# Reading the interface between a minibinder and a ParE-like toxin

A tryptophan on a β-strand was the most distinctive residue at the binding site of this target, a bacterial ParE-like toxin domain-containing protein. Around it lay aliphatic side chains, several positive charges and the end of the target's chain. The binder was a helical miniprotein of 94 residues.

Target sequence: MKHKTASSFWTCYQRLPLEIRNLADKNFKLLKTDPSYPSLQFKKVGKVWSVRVGSHYRAVATPIEGGFLWIWIGTHAQYDKLL

Starting binder: SKKKYQKEVKENKKDVEKLVKKAKKDLSKKDLKKLKKQIKKIDAQRDKLKKIISKYDDSVKDDELFREIIINLVNLNNLSLEAELLYEEFKSQQ

Computed backbone of the complex, before any changes:
């Protein structure tokens, strides 16, 4: 299963607090080895896929052939507005 | 929905206009010129997104078009945030 990351994701990522960047890194490593791990809450929401990053953040991907393209990361409030 | 995306584009335009109005009042000519270069990028991205949204039909499943809309909306929001940060940086140096 492929996980690709768009430049739009990195633009969002670099503005995050350091602890949230570290947690995102941890969660993506876990996602690649155990995508069903409960704390990740990796699931389809409408037409996109979402993963939880700590209590207040989410990352968003769109499906691509053979995997996912990660396009955004931000707060839950920003996530609700985006979708 | 198409209406939601059109609303987001309209709100972006209003927010950017407010930023430019503040910048004209607060910033030097030199800093305003630099900020306006970023505003041009935002305007171009907004026009691109409008065209993409115009193709969207809520009643037709088009996952590729949906992806294109969301990616370009994220890009628009990122460019706009960069402009806000530039304004704050320039203002703080005065």
């Amino acid at each position: 299963m492929k996980h690709k990351t768009a430049s739009s994701f990195w633009t969002c990522y670099q503005r995050l607090p350091l602890e949230i960047r570290n947690l995102a890194d941890k969660n993506f490593k876990l996602l690649k080895t155990d995508p069903s791990y409960p704390s990740l809450q990796f699931k389809k929401v409408g037409k996109v896929w979402s993963v939880r990053v700590g209590s207040h953040y989410r990352a968003v991907a769109t499906p691509i052939e053979g995997g996912f393209l990660w396009i955004w990361i931000g707060t839950h409030a920003q996530y609700d507005k985006l979708l | 929905s198409k209406k939601k995306y059109q609303k987001e584009v309209k709100e972006n335009k209003k927010d950017v206009e407010k930023l430019v109005k503040k910048a004209k009042k607060d910033l030097s000519k030199k800093d305003l010129k630099k900020l306006k270069k970023q505003i041009k990028k935002i305007d171009a991205q907004r026009d691109k997104l409008k065209k993409i949204i115009s193709k969207y039909d809520d009643s037709v499943k088009d996952d590729e078009l949906f992806r294109e809309i969301i990616i370009n909306l994220v890009n628009l929001n990122n460019l706009s945030l960069e402009a806000e940060l530039l304004y704050e940086e320039f203002k703080s140096q005065q």

All structures and binding effects described here were computed, and only experiments could confirm them.

In the starting model, the binder's helix 3 ran across the site, with further contacts from helix 1 and a loop. Each design was compared with the baseline, the best sequence up to that point. Target residues are labelled as such, and all others belong to the binder.

## Design 1: R67K, V74L, N75V

All three substitutions fell in helix 3. R67 had rested against target T62 and hydrogen-bonded to it and to the backbone of target P63. V74 had packed against target W72 and L82, while N75 had grazed target S8.

The design was predicted to bind far more weakly, and it could not be placed reliably on the target. A shorter reach at 67 or crowding at 74 might explain this, but the effects could not be separated.

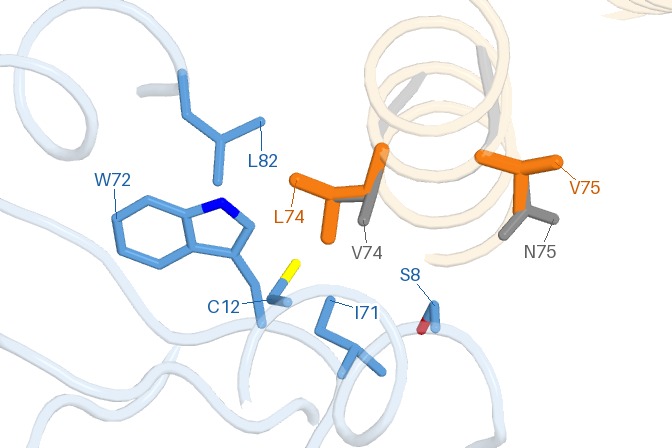
V74L and N75V are overlaid on the baseline pose near target S8, W72 and L82, with old side chains in gray, new ones in orange and target residues in blue. Each close-up shows one of several predicted models, with close polar atoms joined by dashes; a bond that most other predictions lack is treated as absent in the text.

## Design 2: Y56F, R67Q, N78S

Loop residue Y56 had hydrogen-bonded to target K47, and R67 to target T62 and P63. N78, in helix 3, had lain against target T11 while hydrogen-bonding to the target's S8 backbone and R15.

Predicted binding was much weaker, with no dependable pose. Removing the tyrosine hydroxyl and shortening the other side chains plausibly disrupted polar contacts at both ends of the site.

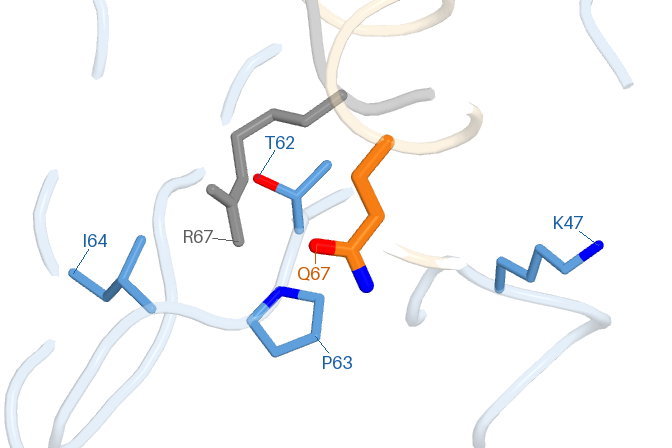
R67Q is shown beside target T62, P63 and I64.

## Design 3: K4E

K4, in helix 1, had donated a hydrogen bond to the backbone of target L83. With glutamate there, the binder was predicted to bind far more weakly.

No convincing complex emerged. Glutamate cannot donate that bond, and because L83 ends the target chain, the terminal carboxylate may also have repelled it.

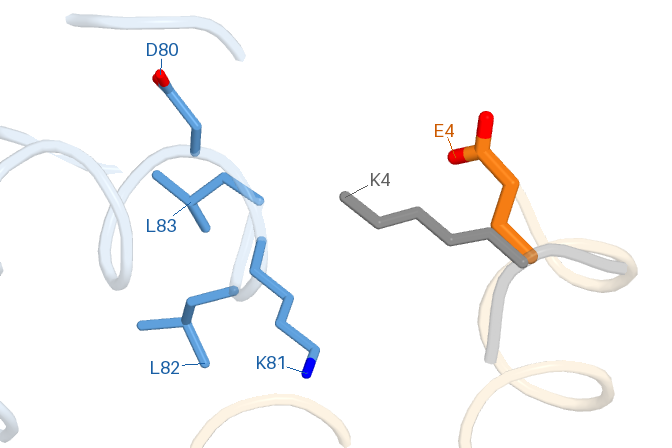
K4E appears with target D80, K81, L82 and L83.

## Design 4: D63Q, R67I, N78H

D63, early in helix 3, had made no consistent contact. R67 had engaged target T62 and P63, and N78 had met target S8, T11 and R15.

This combination was predicted to bind much more weakly, and its placement was uncertain. A histidine ring may have fitted poorly among asparagine's partners, although that substitution was not tested alone.

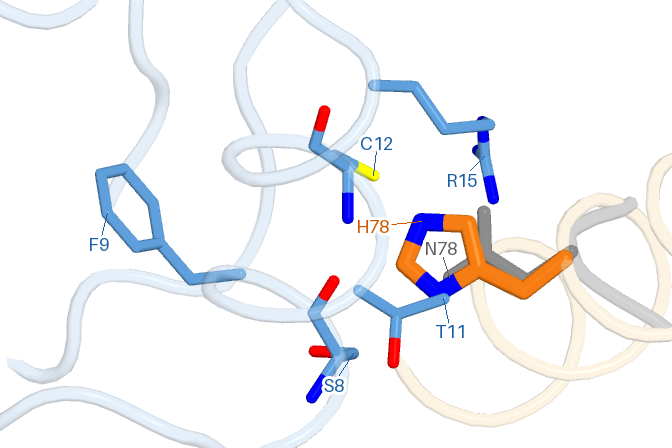
N78H is overlaid on the baseline pose near target S8, T11 and R15.

## Design 5: E8K, R67I, I70Q

E8, in helix 1, had only brushed target K81. R67 had hydrogen-bonded to target T62 and P63, and I70 had packed against target I71 from the middle of helix 3.

The design was predicted to bind about as tightly as the baseline, which was kept. K8 hydrogen-bonded to the backbone of target K81 and L82, I67 rested on target T62, and V74 reached target I71. However, Q70 only skimmed the surface, and binder I71 lost contact with target I71. Gains and losses may have cancelled.

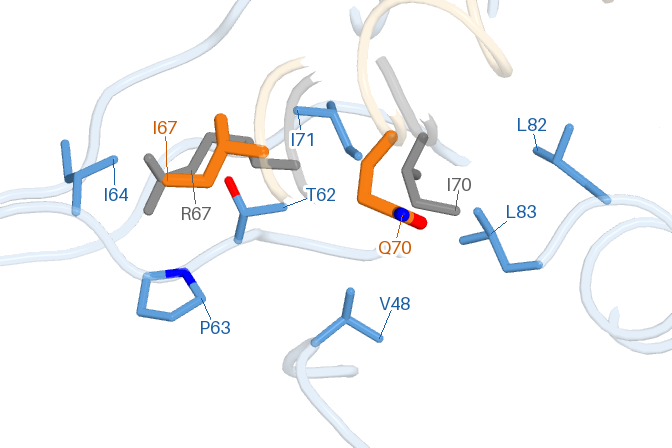
R67I and I70Q are shown among target V48, T62, P63, I71 and L83.

## Design 6: R67I

Here the only residue replaced was R67, the hydrogen-bonding partner of target T62 and P63. The binder was predicted to bind more tightly, and R67I entered the baseline.

I67 packed against both of those target residues. Elsewhere, K4 and Y5 gained hydrogen bonds to the backbone of target K81 and L82, respectively, and D63 met target K47. F66 lost target V48, and I70 lost target I71. Isoleucine probably suited the threonine methyl and proline ring, and its compactness may have let the binder settle differently.

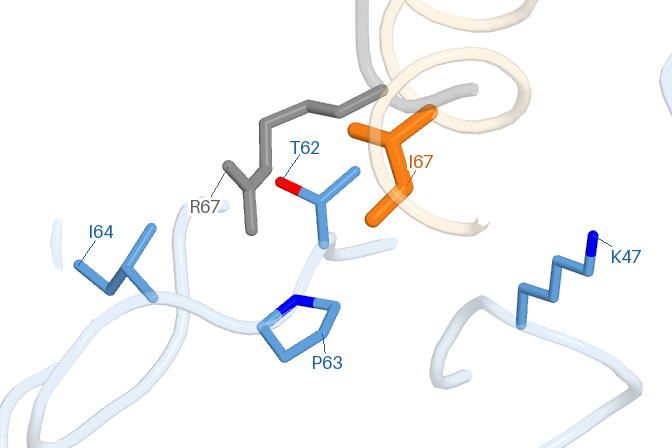
R67I is shown with target K47, T62, P63 and I64.

## Design 7: I70M

In the new baseline, I70 lay against target L83. The methionine variant was predicted to bind more weakly.

M70 touched target L82 instead, and the newly gained hydrogen bonds from K4 and Y5 disappeared. In this setting, the longer side chain may have disturbed the way the target's tail met helix 1.

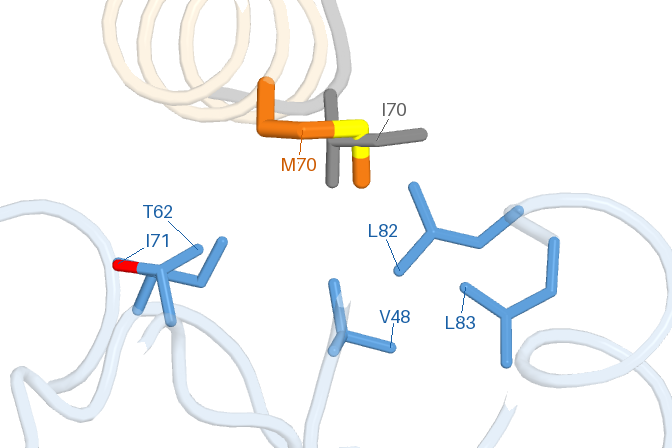
I70M appears near target I71, L82 and L83.

## Design 8: D63W

D63 had come to lie against target K47, forming a salt bridge. Tryptophan made predicted binding far weaker and left no trustworthy pose. The likely costs were the lost charge pairing and the need to accommodate a large ring.

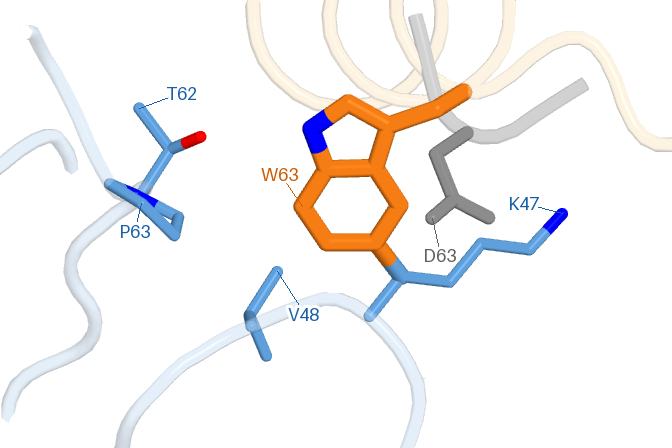
D63W is shown beside target K47, V48, T62 and P63.

## Design 9: L73M, V74N, E82Y

Along helix 3, L73 had contacted target L82, V74 had sat against target W72 and L82, and E82 had just reached target T11.

The design was predicted to bind far more weakly, without a well-defined complex. V74N was a reasonable suspect, since burying an amide against nonpolar groups is costly, but the other substitutions could have contributed.

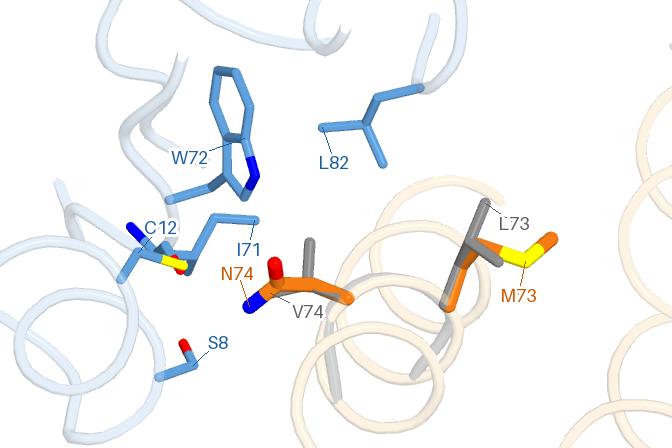
V74N and L73M are overlaid on the baseline pose near target I71, W72 and L82.

## Design 10: I70F, I71M, V74W

These positions formed the hydrophobic middle of helix 3. I70 had touched target L83, binder I71 had met target I71, and V74 had contacted target W72 and L82.

Much weaker binding was predicted, and the binder's position was unresolved. The replacements were all hydrophobic, so size and shape were the likelier problem: there may have been no room for the added rings.

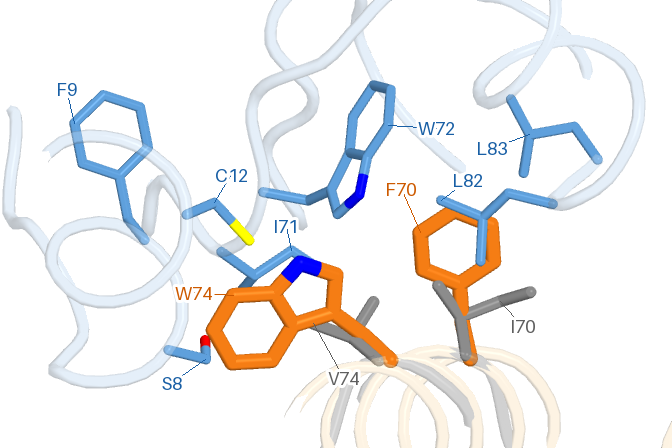
V74W and I70F are overlaid on the baseline pose beside target I71, W72, L82 and L83.

## Design 11: L81V

L81, farther along helix 3, had leaned against target R15. With valine, the design was predicted to bind more tightly, so the baseline now carried R67I and L81V.

V81 kept the same partner, while binder I71 lost its contact with target I71. These contacts did not explain the gain, though a smaller neighbor may have accommodated the arginine more easily.

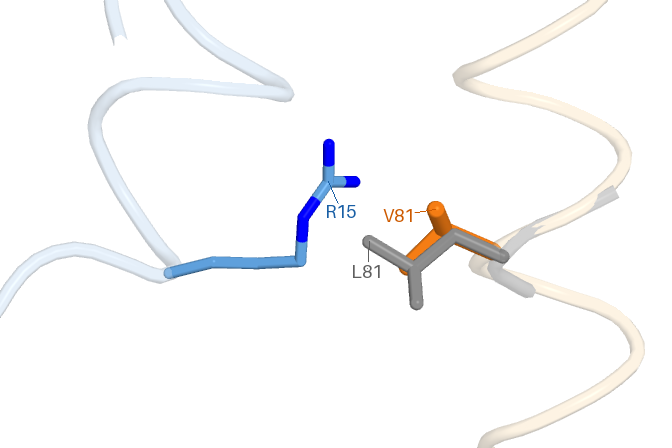
L81V is shown next to target R15.

## Design 12: D63Q, I67P, N78E

D63 had paired with target K47, I67 had rested on target T62 and P63, and N78 had engaged target S8, T11 and R15.

This variant was predicted to bind far more weakly and gave no reliable arrangement. Each substitution carried a possible cost. Glutamine removed a charge, proline tends to break helices, and glutamate lacks the donor needed to bond to a backbone carbonyl.

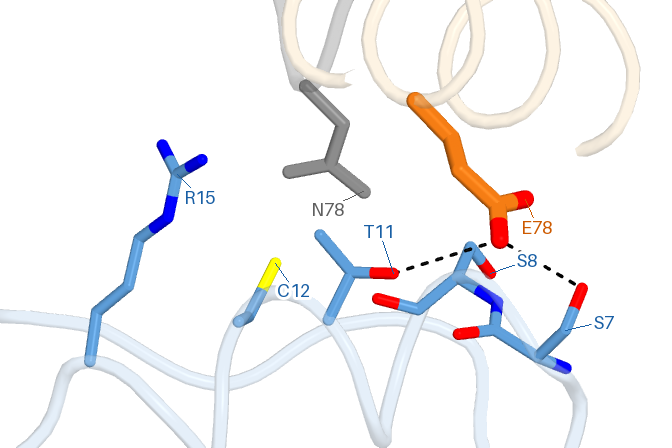
N78E appears among target S8, T11, C12 and R15.

## Design 13: I67R

I67, which had packed against target T62 and P63, reverted to arginine. The result was predicted to bind more weakly.

R67 touched target T62 and hydrogen-bonded to the target's P63 backbone, and F66 regained target V48. However, the contacts that K4, Y5 and D63 had acquired in design 6 vanished. This reversal suggested that position 67 influenced how distant parts of the binder sat.

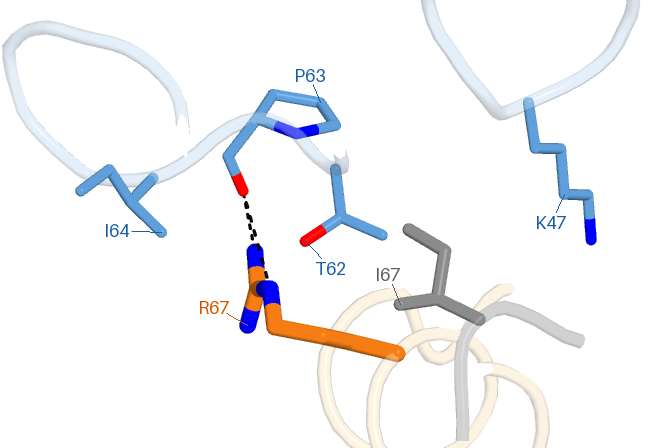
I67R is shown with target K47, T62, P63 and I64.

## Design 14: K36E, K61D, I70M

K36, in helix 2, had no lasting contact with the target. Loop residue K61 had grazed target K47, and I70 had packed against target L82 and L83.

The design was predicted to bind much more weakly. D61 formed a salt bridge with target K47, and F66 and I71 gained packing, but M70 kept only target L82. The design 6 contacts of K4, Y5 and D63 were lost again. The new charge pair apparently could not offset the wider disruption.

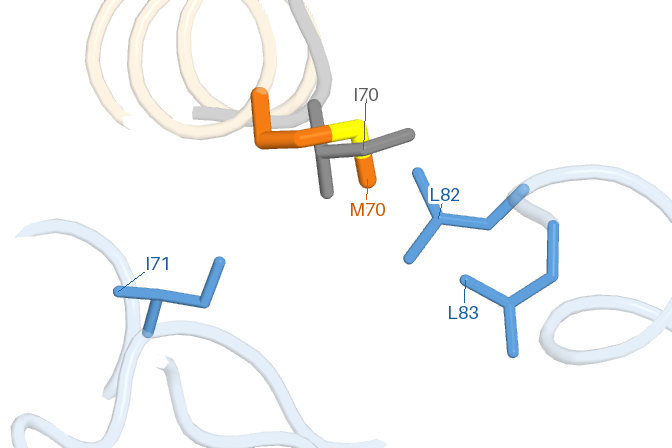
I70M is shown beside target I71, L82 and L83.

## Design 15: E8K, I67R, F90Y

E8 had rested against target K81, and I67 against target T62 and P63. F90, late in helix 3, had no regular partner on the target.

Predicted binding was essentially unchanged, and the baseline stayed. K8 hydrogen-bonded to the target's K81 backbone and touched target L83. R67 reached target I64 as well as T62 and P63, while V74 gained target I71 and N77 gained target L82. The losses of design 13 recurred, so something seemed to compensate. K8 was a likelier source than Y90, which remained out of contact.

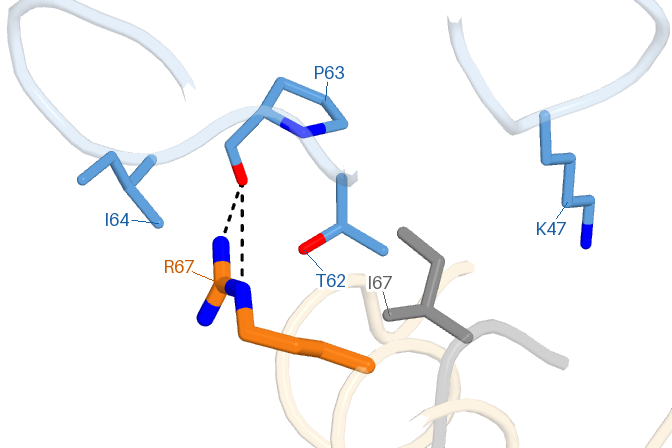
I67R appears near target T62, P63 and I64.

## Design 16: E11Q, L73F, N78Y

E11, in helix 1, had lightly touched target K81. L73 had contacted target L82, and N78 had sat among target S8, T11 and R15.

The binder was predicted to bind far more weakly, with no settled pose. Tyrosine may have been too large for the asparagine's niche, although phenylalanine at 73 also added bulk.

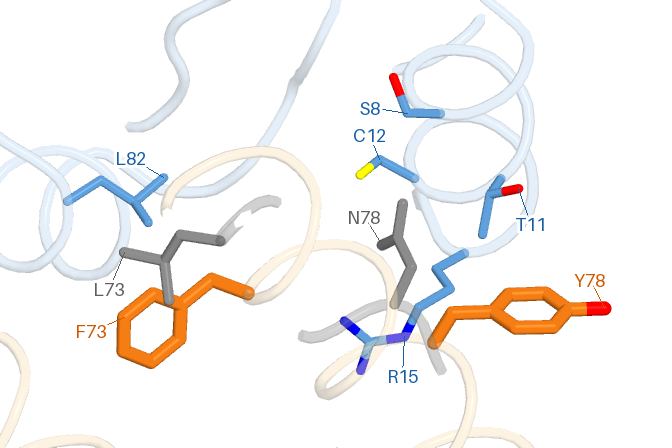
N78Y and L73F are shown with target S8, T11, R15 and L82.

## Design 17: F66M

F66, in helix 3, had laid its ring against target K47. Methionine made the predicted binding much weaker.

M66 still touched that lysine, but K4 lost its bond to target K81, and I70 lost target L83. A flexible chain may have supported the interface less well than a broad, rigid ring.

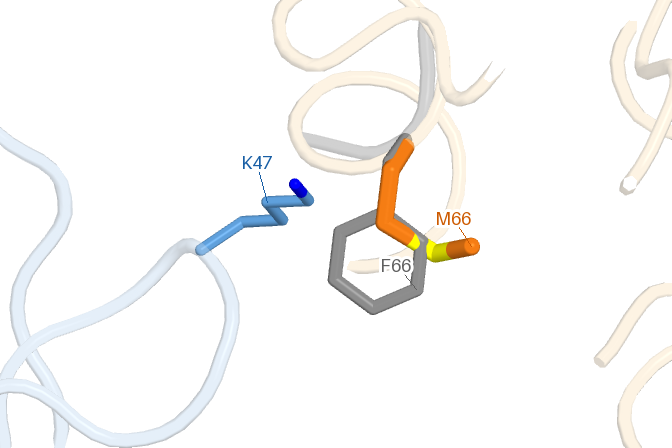
F66M is shown next to target K47.

## Design 18: F66I

The same ring against target K47 was exchanged for isoleucine. This design, too, was predicted to bind far more weakly.

I66 retained the local contact, but the losses seen with methionine returned, along with loss of the bond from Y5 to target L82. Together, the two variants suggested that hydrophobicity at 66 was insufficient without phenylalanine's size or flat shape.

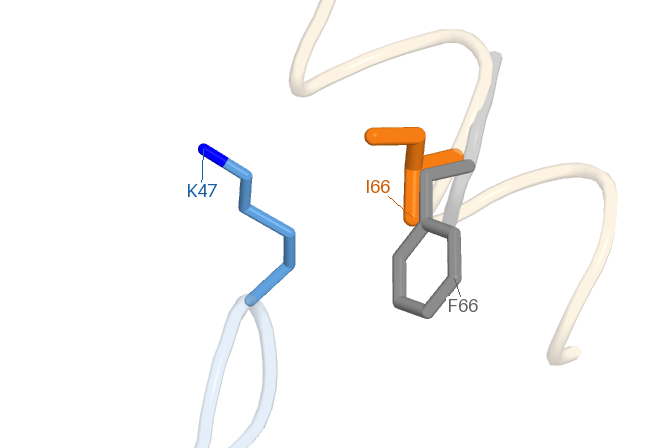
F66I is shown next to target K47.

## Design 19: E8K, I67R, I70M

E8 had contacted target K81, I67 had lain on target T62 and P63, and I70 had packed against target L82 and L83. The combination was predicted to bind more tightly and became the baseline.

The binder shifted on the target. K8 hydrogen-bonded to the backbone of target K81, L82 and L83, while the design 6 contacts of K4, Y5 and D63 were lost. R67 stretched across target T62, I64 and L69 and bonded to the target's P63 backbone. M70 now met target T62, F66 gained target V48, and V74 gained target S8 and I71.

I67R and I70M had each weakened predicted binding alone. K8 may have offered another way to hold the target's tail, allowing a pose that suited both longer side chains.

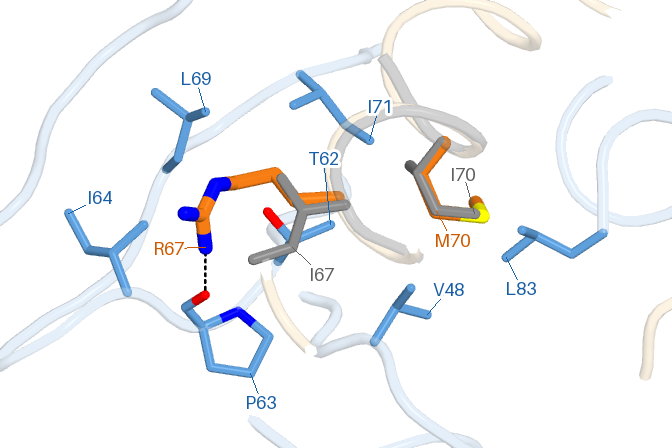
I67R and I70M are shown near target T62, P63, I64 and L69, with the old binder overlaid on the new pose.

## The best design and what the target favored

Design 19 was the best overall and was predicted to bind far more tightly than the start, with a confidently modelled interface. It differed from the start by E8K, I70M and L81V, position 67 having returned to arginine.

Final binder: SKKKYQKKVKENKKDVEKLVKKAKKDLSKKDLKKLKKQIKKIDAQRDKLKKIISKYDDSVKDDELFREIMINLVNLNNLSVEAELLYEEFKSQQ

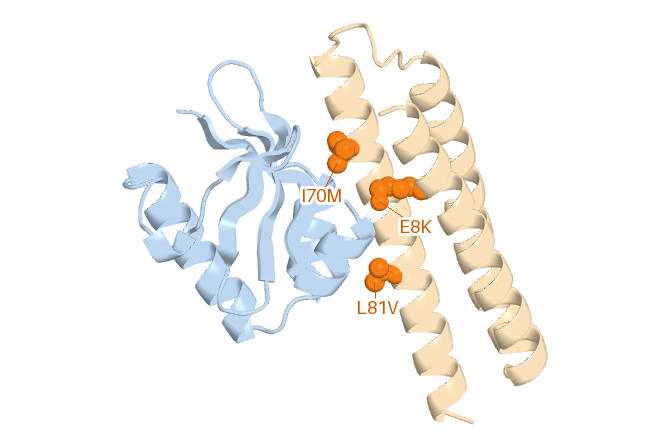
The whole final complex is shown with the target in pale blue, the binder in pale orange and the side chains that differ from the start as orange spheres.

Along helix 3, the predictions favored an aromatic F66 against target K47 and V48, a small hydrophobic V74 against target I71 and W72, and valine over leucine at 81 beside target R15. They also favored the compact amide of N78 for hydrogen bonding to target S8 and R15. The evidence at 74 and 78 was less direct, since neither was changed alone.

The exposed backbone of the target's tail appeared to suit a lysine from helix 1, first K4 and finally K8. In the final model, D15 also paired with target K81, N77 rested on target L82, and Y56 hydrogen-bonded to target K47. Preferences at 67 and 70 depended on context: isoleucine was favored at both with E8, whereas arginine and methionine were favored together with K8.

The predictions argued against a negative charge at 4, tryptophan at 63 and aliphatic replacements at 66. More tentatively, they disfavored proline at 67, larger or polar residues at 74, and replacing N78. Overall, they favored a closely fitted hydrophobic middle, flanked by side chains able to donate hydrogen bonds to the target's backbone.